The binder covered a patch of bacterial uroporphyrin-III C-methyltransferase made up mostly of loops, with some helical residues and a little strand. Arginines lay among aromatic and small nonpolar side chains across this surface.

Target sequence: MGTLSLKRAYVPPDPNDGIRLLIDRLWPRGVSRSEAAIDCWMKEIAPSVPLRKWFGHDPARFAEFSERYREELDENPEAVAQLCDMVRQHDVTLVYAARDPHINHARVLAEYLAEHECSPNATT

Starting antibody Fv, heavy and light variable domains: VH: EVQLVQSGAEVKKPGSSVKVSCKASGYTFGVDLISWVRQAPGQGLEWMGVIIPLFGNTNYAQKFQGRVTITADESTSTAYMELSSLRSEDTAVYYCAREDYDGFEYETYWGQGTLVTVSS VL: NFMLTQPHSVSESPGKTVTISCTRSSGSSGFQDAQWYQQRPGSAPTTVIYEGELTPSGVPDRFSGSIDSSSNSASLTISGLKTEDEADYYCQSEDSDSGYEVFGGGTKLTVL

Modelled complex:
Amino acid sequence: MGTLSLKRAYVPPDPNDGIRLLIDRLWPRGVSRSEAAIDCWMKEIAPSVPLRKWFGHDPARFAEFSERYREELDENPEAVAQLCDMVRQHDVTLVYAARDPHINHARVLAEYLAEHECSPNATT
Amino acid sequence: EVQLVQSGAEVKKPGSSVKVSCKASGYTFGVDLISWVRQAPGQGLEWMGVIIPLFGNTNYAQKFQGRVTITADESTSTAYMELSSLRSEDTAVYYCAREDYDGFEYETYWGQGTLVTVSS
Amino acid sequence: NFMLTQPHSVSESPGKTVTISCTRSSGSSGFQDAQWYQQRPGSAPTTVIYEGELTPSGVPDRFSGSIDSSSNSASLTISGLKTEDEADYYCQSEDSDSGYEVFGGGTKLTVL
Repeated sequence: MGTLSLKRAYVPPDPNDGIRLLIDRLWPRGVSRSEAAIDCWMKEIAPSVPLRKWFGHDPARFAEFSERYREELDENPEAVAQLCDMVRQHDVTLVYAARDPHINHARVLAEYLAEHECSPNATT
Repeated sequence: EVQLVQSGAEVKKPGSSVKVSCKASGYTFGVDLISWVRQAPGQGLEWMGVIIPLFGNTNYAQKFQGRVTITADESTSTAYMELSSLRSEDTAVYYCAREDYDGFEYETYWGQGTLVTVSS
Repeated sequence: NFMLTQPHSVSESPGKTVTISCTRSSGSSGFQDAQWYQQRPGSAPTTVIYEGELTPSGVPDRFSGSIDSSSNSASLTISGLKTEDEADYYCQSEDSDSGYEVFGGGTKLTVL
């Protein structure tokens, strides 16, 4: 079983990152593919566009956002299973562009994976 | 609320350098991208490059590689663009732009522009 | 790198609808990052469409954007045209291979 880490896309890659998975719908602005060193761009695991627009990065909505994103993940078992298999077999870093390290979908996804016994508790 | 205030207009001779400043307020400087874009008279927008101030990472358009240097000073919340070996075709309005990408919404805030005139 | 091609100018009467196209010369990924900027004379640009089809707060909902992946193009549509919509409009996308931002050549909208 590997480690699961979170890292903002703008923090330079490190060899200890293991498998680097981009979990955003959009590519991080200003970063080339070679500099990002993304092994897999998993657009399908990202929150839906309607959910993102509703959330609007409003801290007051984060608890409900977390519940609704988990519901989306429950209804996306193929993507979740693929990600779970990777995390069980490798060191994985979830890469995201959001600037708030505490209020973002990457944290929700990491918690979801831990709750489903795909990984140990993620470090942030 | 977010504001980018640029330094004043400059007149330069060919072969010299110009350094334009862009002071940010209304948000936490450093974590978002600052891009530099120029517009020659009667022409369109031309991207020059970007910096991520927290890490100092830069990416420059190939056209300006070797002539442009983009820097940032977190202590003053100010980004800088320096263009060297100026030519008459470098006459343009130079804009800084904050690219506010929070993982959910992307919105760009622009400075007011700085006219740089290069004349012999 | 790819290029973005826009018509040089378009015109239409107040109250009517106009569509401005933006065609990408090449690219393998979707155009979902497409941005549209409005620039009035003497002013800095402002964002009117992001992520191909979304509108920022404060932008009238008569501004809309769309992506056509089959033609590798983005479109800005402005319905119920007003004289204040007279401006230059630029599309923009990023080349993820290089990390470069690419602008279209701009379209001058005249409201007659």

Numbering ran sequentially along each chain, not by an antibody scheme. Nothing was measured experimentally, and all structures and binding outcomes were computed. Each candidate was made from the best design so far, called the reference, and compared with it.

In silico, heavy-chain V31D raised affinity for the target. The valine in CDR-H1 had made a backbone hydrogen bond to target R8 and rested against target R99. Aspartate stayed against R99 and formed a salt bridge with R8, so a negative charge plausibly suited this spot between arginines. This candidate became the reference.

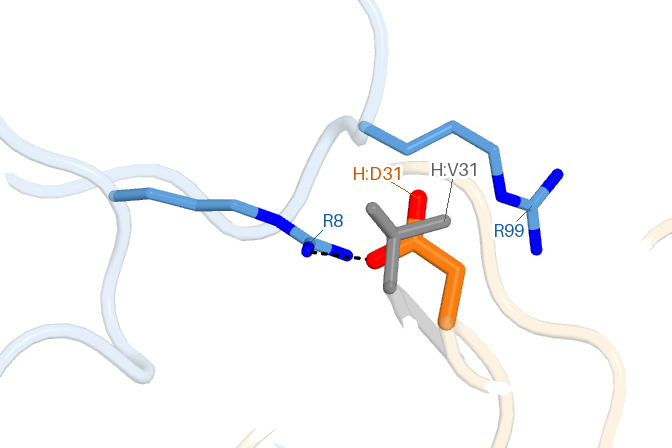
Heavy-chain V31D with target R8 and R99, showing the old side chain in gray, the new one in orange and target residues in blue. Each close-up shows one of several predicted models, with close polar atoms joined by dashes; the text goes by what most predictions agree on, which may be fewer bonds.

The predicted effect of heavy-chain D102T/light-chain D97E on binding was about neutral. Heavy-chain D102 had hydrogen-bonded to target H57, whereas threonine only grazed target H57, A98 and R99. Light-chain E97 preserved the salt bridge and backbone hydrogen bond to target R33 and also lay against it, as might be expected of a longer acid. The reference was unchanged.

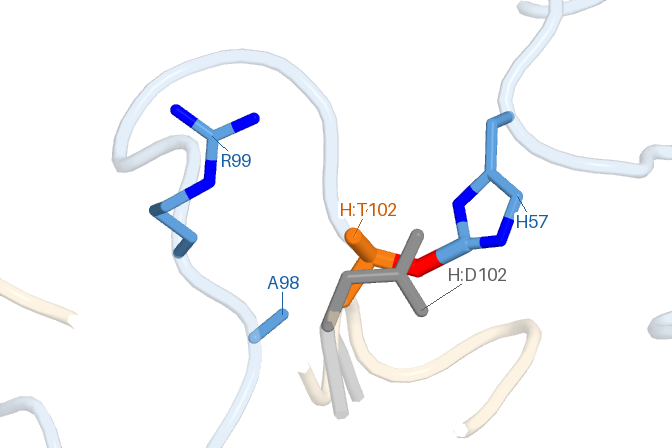
Heavy-chain D102T with target H57, A98 and R99.

Under heavy-chain L33R, modelled binding was worse. The leucine had nestled against target R29. Arginine kept that contact and added a hydrogen bond to the R29 backbone, but it also brought like charges together. Repulsion probably outweighed the new bond, and the mutation was dropped.

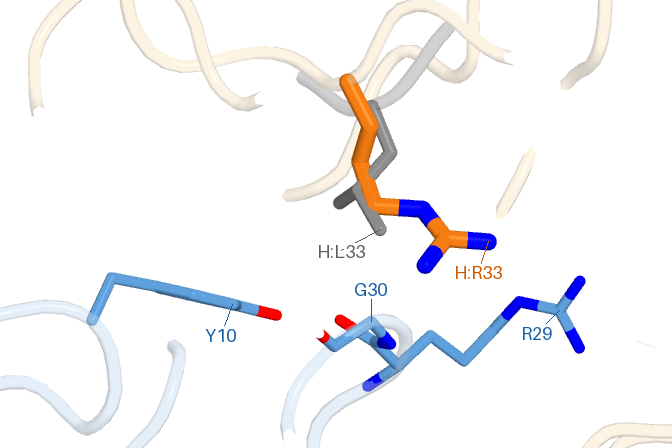
Heavy-chain L33R with target Y10, R29 and G30.

Per the model, light-chain E94Q probably left recognition of the target intact. Glutamine in CDR-L3 gave up the salt bridge to target R29 but still lay against it, kept the hydrogen bond to the backbone of target G30 and added one to that of target P28. Hydrogen bonding seemed to serve here without the charge. The reference stood.

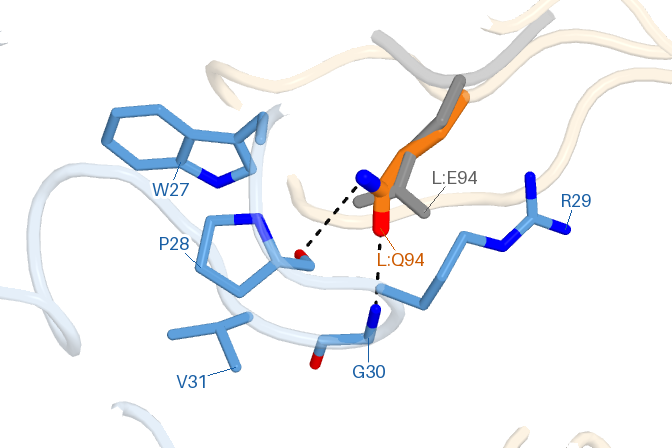
Light-chain E94Q with target W27, P28, R29, G30 and V31.

The heavy-chain G103S variant roughly kept its predicted affinity. Glycine had only brushed target D24, R52, A97 and A98, and serine just brushed R52. Elsewhere, heavy-chain D31 gained a backbone hydrogen bond to target R99 and heavy-chain Y101 met target Y10, while heavy-chain D32 lost its salt bridge to R99. These shifts may have cancelled out. The serine was not carried forward.

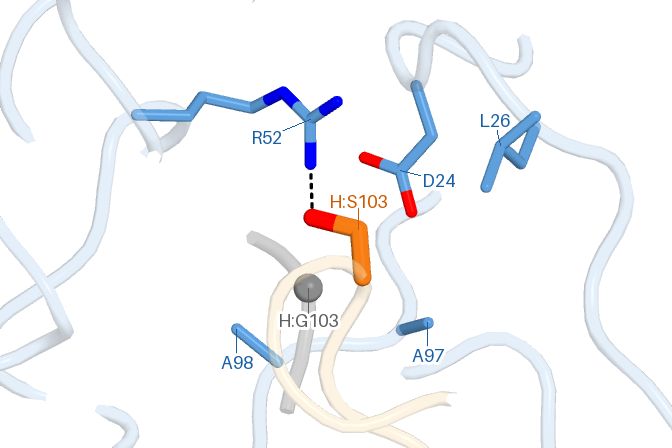
Heavy-chain G103S with target D24, L26, R52, A97 and A98.

My read on heavy-chain D32Y/light-chain S96I was a probable gain in computed affinity. Light-chain I96 lost the serine's hydrogen bond to target R33 but kept the bond between their backbones, and it leaned on R33 as well as target W27. A nonpolar side chain could suit the tryptophan ring and the arginine's hydrocarbon stem. Heavy-chain Y32 gave up a salt bridge to target R99 and found no steady partner.

CDR-H3 contacts shifted too. Heavy-chain Y101 engaged target R8 and Y10, and heavy-chain R98 no longer sat close to the like charge of target R99. However, heavy-chain D100 lost its salt bridge to R99, and heavy-chain D102 no longer rested against target H57. Neither mutation could be credited alone, and both entered the reference.

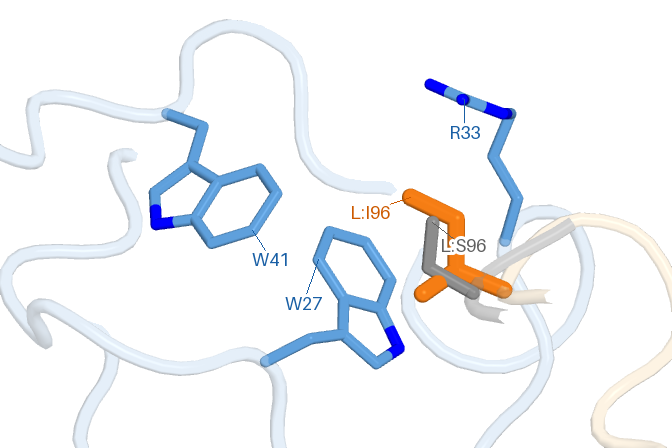
Light-chain S96I with target W27, R33 and W41.

In silico, heavy-chain D31V/light-chain I96S lowered affinity. Valine removed the salt bridge that heavy-chain D31 made with target R99 in this reference. Serine exchanged the isoleucine's packing against target R33 for a hydrogen bond. Heavy-chain D100 regained its salt bridge to R99 and light-chain D97 gained a backbone bond to R33, apparently without compensating. The loss agreed with the earlier preference for heavy-chain D31, though it could not be divided between the mutations. Neither was kept.

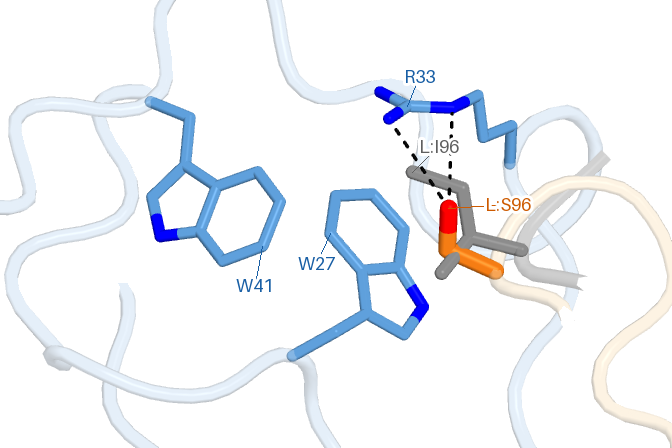
Light-chain I96S with target W27, R33 and W41.

Judged against the reference, light-chain D97Q/G99V reduced predicted binding. Glutamine still touched target R33 but could not make the aspartate's salt bridge. Valine lay along target G30, V31 and S32, where glycine had only skimmed S32. Light-chain I96 also lost its packing against R33, and heavy-chain Y101 parted from target R8. The missing charge, the added bulk in CDR-L3 or both could have been responsible, and the pair was set aside.

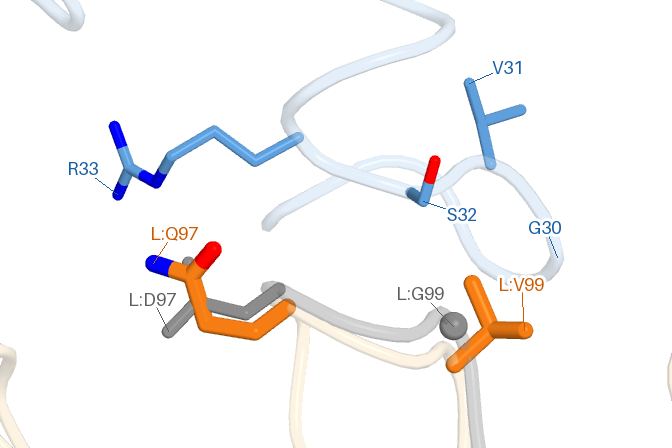
Light-chain D97Q/G99V with target G30, V31, S32 and R33.

Under light-chain S29T, modelled binding was essentially unaffected. The serine in CDR-L1 had sat against target W41, while threonine only grazed target R33. Light-chain D33 gained a salt bridge to target R29, but heavy-chain Y101 lost contact with target R8 and light-chain L54 with target K53. The exchange appeared roughly even, and the reference stayed.

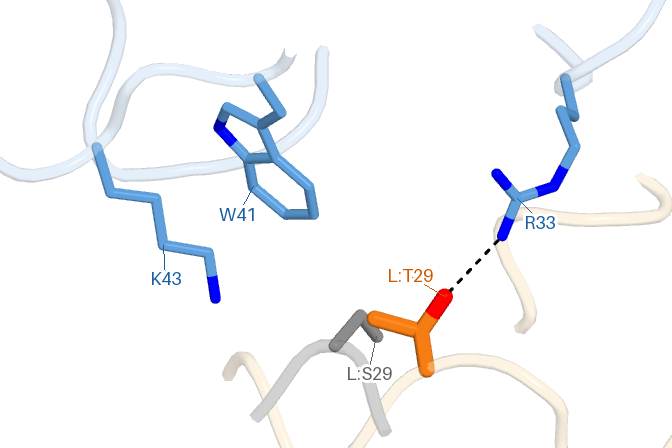
Light-chain S29T with target R33, W41 and K43.

Per the model, heavy-chain Y101D/light-chain E94Q probably enhanced recognition. The tyrosine had lain against target R8 and Y10, with a backbone hydrogen bond to Y10. Aspartate made only glancing contact with those residues and with target R29, A97 and R99. Light-chain Q94 kept the glutamate's contacts with target R29 and G30. Elsewhere, heavy-chain N59 hydrogen-bonded to the G30 backbone, heavy-chain E99 settled against R29, and heavy-chain D102 hydrogen-bonded to target H57.

An acid near several arginines may have helped at a distance, or let neighbouring residues seat better. Light-chain E94Q alone had been neutral, but in an earlier reference, so the gain could be assigned only to the pair. Both were carried forward.

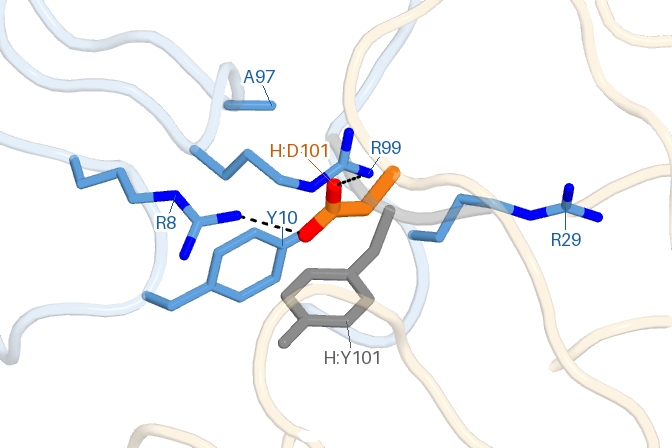
Heavy-chain Y101D with target R8, Y10, R29, A97 and R99.

The heavy-chain F55Y variant kept about the same computed affinity. Either ring in CDR-H2 covered target Y10 and V11, and the hydroxyl seemed to add little. Heavy-chain D101 gained a backbone hydrogen bond to Y10 without evident benefit. The reference retained phenylalanine.

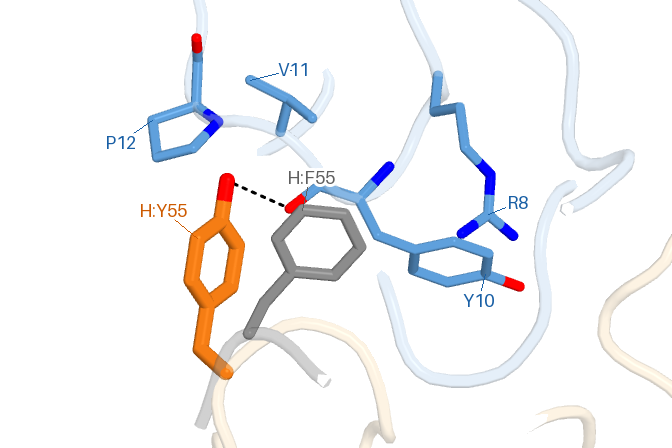
Heavy-chain F55Y with target R8, Y10, V11 and P12.

My read on heavy-chain F104G/light-chain E53S was probably no real difference in predicted affinity. The phenylalanine had pressed against target R52, F55 and H57, whereas glycine made no lasting contact, and heavy-chain Y106 also came away from target L26. Light-chain position 53 had no steady partner before or after. The contacts did not explain why losing the ring was tolerated. Neither mutation was adopted.

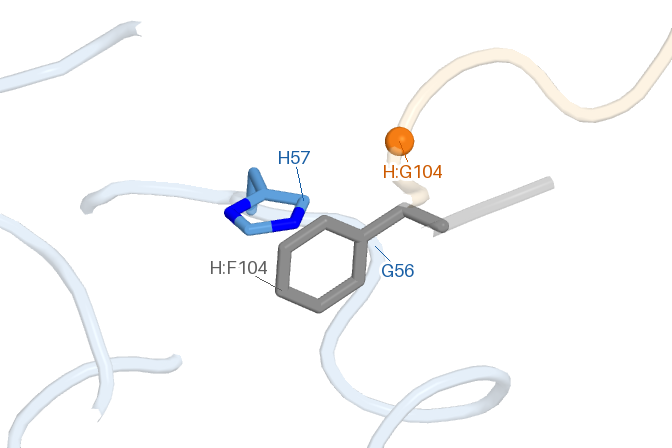
Heavy-chain F104G with target G56 and H57, with the old binder laid onto the new pose.

In silico, heavy-chain L33W/N59F lowered affinity sharply. Tryptophan kept the leucine's contact with target R29 and also reached target Y10. Phenylalanine lay against target G30 but could not supply the asparagine's hydrogen bond to its backbone. Although heavy-chain D101 gained a backbone bond to Y10, heavy-chain F104 left target F55, heavy-chain Y106 left target L26, and light-chain D97 lost its backbone bond to target R33. Such scattered losses suggested that the larger rings together disturbed the fit. Both were discarded.

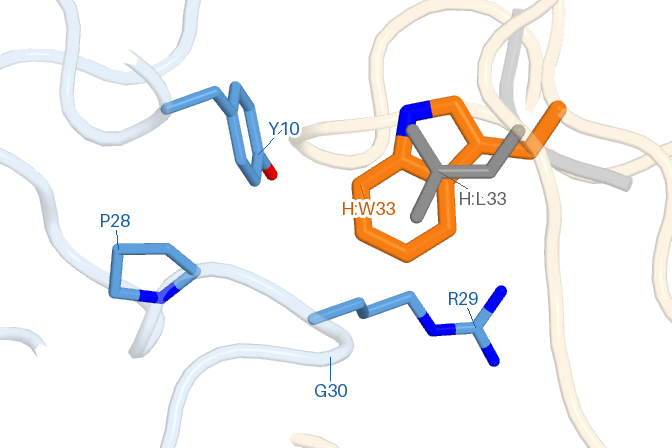
Heavy-chain L33W with target Y10, P28, R29 and G30.

The predicted effect of light-chain Q32W/I96M was a reduction in binding. The glutamine had rested on target R25, while tryptophan found no stable contact. Methionine kept the contact with target W27 and the backbone bond to target R33, but leaned on target W41 instead of R33. Light-chain F31 also met W41, and heavy-chain D102 lost its hydrogen bond to target H57. Lost packing at R25 or R33 may have mattered, though the mutations were not separated. The reference was retained.

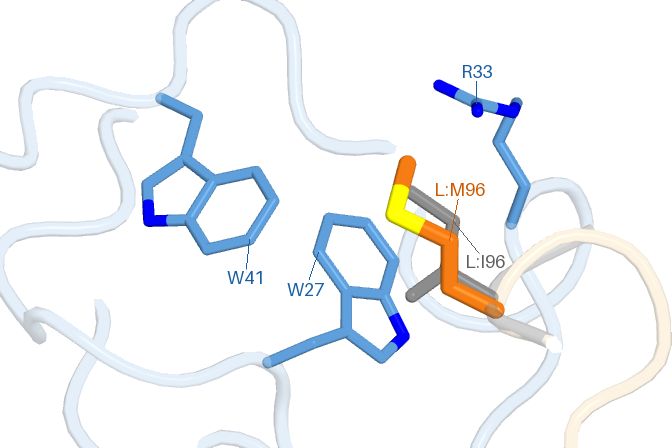
Light-chain I96M with target W27, R33 and W41.

The best design overall carried heavy-chain V31D/D32Y/Y101D and light-chain E94Q/S96I. Its predicted binding was far better than that of the start, and its interface was modelled with confidence. In that final model, heavy-chain D31 and Y32 both lay against target R99, and the salt bridges to it came from heavy-chain D100 and D102.

Final sequence: VH: EVQLVQSGAEVKKPGSSVKVSCKASGYTFGDYLISWVRQAPGQGLEWMGVIIPLFGNTNYAQKFQGRVTITADESTSTAYMELSSLRSEDTAVYYCAREDDDGFEYETYWGQGTLVTVSS VL: NFMLTQPHSVSESPGKTVTISCTRSSGSSGFQDAQWYQQRPGSAPTTVIYEGELTPSGVPDRFSGSIDSSSNSASLTISGLKTEDEADYYCQSQDIDSGYEVFGGGTKLTVL

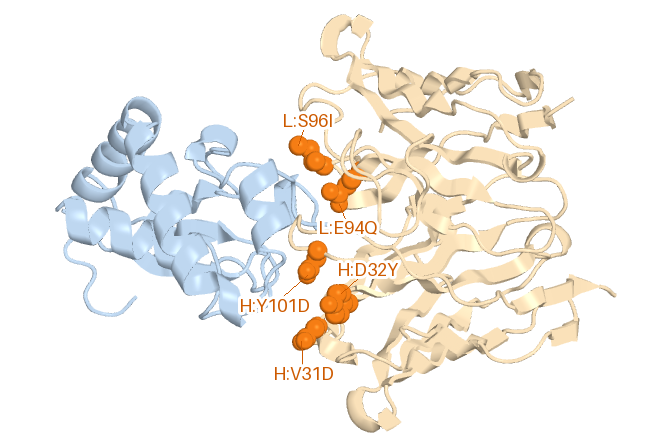
The whole final complex, with the target in pale blue, the binder in pale orange and side chains that differ from the start as orange spheres.

Overall, the predictions favored a binder that met the target's arginines with acids. The clearest case was aspartate at heavy-chain 31, near target R8 and R99, where the acidic run of heavy-chain D100, D101 and D102 also lay. Heavy-chain E99 and light-chain E101 paired with target R29, light-chain D97 with target R33, and light-chain E51 with target R52. Not every acid was needed, since glutamine served at light-chain 94 and tyrosine at heavy-chain 32.

Around these charges, the favored design had isoleucine at light-chain 96 against target W27 and R33, leucine at heavy-chain 33 against target R29, and amides at heavy-chain 59 and light-chain 94 bonding to the backbone of target G30. Phenylalanine or tyrosine at heavy-chain 55 covered target Y10 and V11, whereas the ring at heavy-chain 104 appeared dispensable. The predictions disfavored arginine at heavy-chain 33 and, most strongly, large rings at heavy-chain 33 and 59 together. They also went against paired changes that removed the acid at light-chain 97 while enlarging light-chain 99, or that replaced light-chain Q32 and I96 with tryptophan and methionine.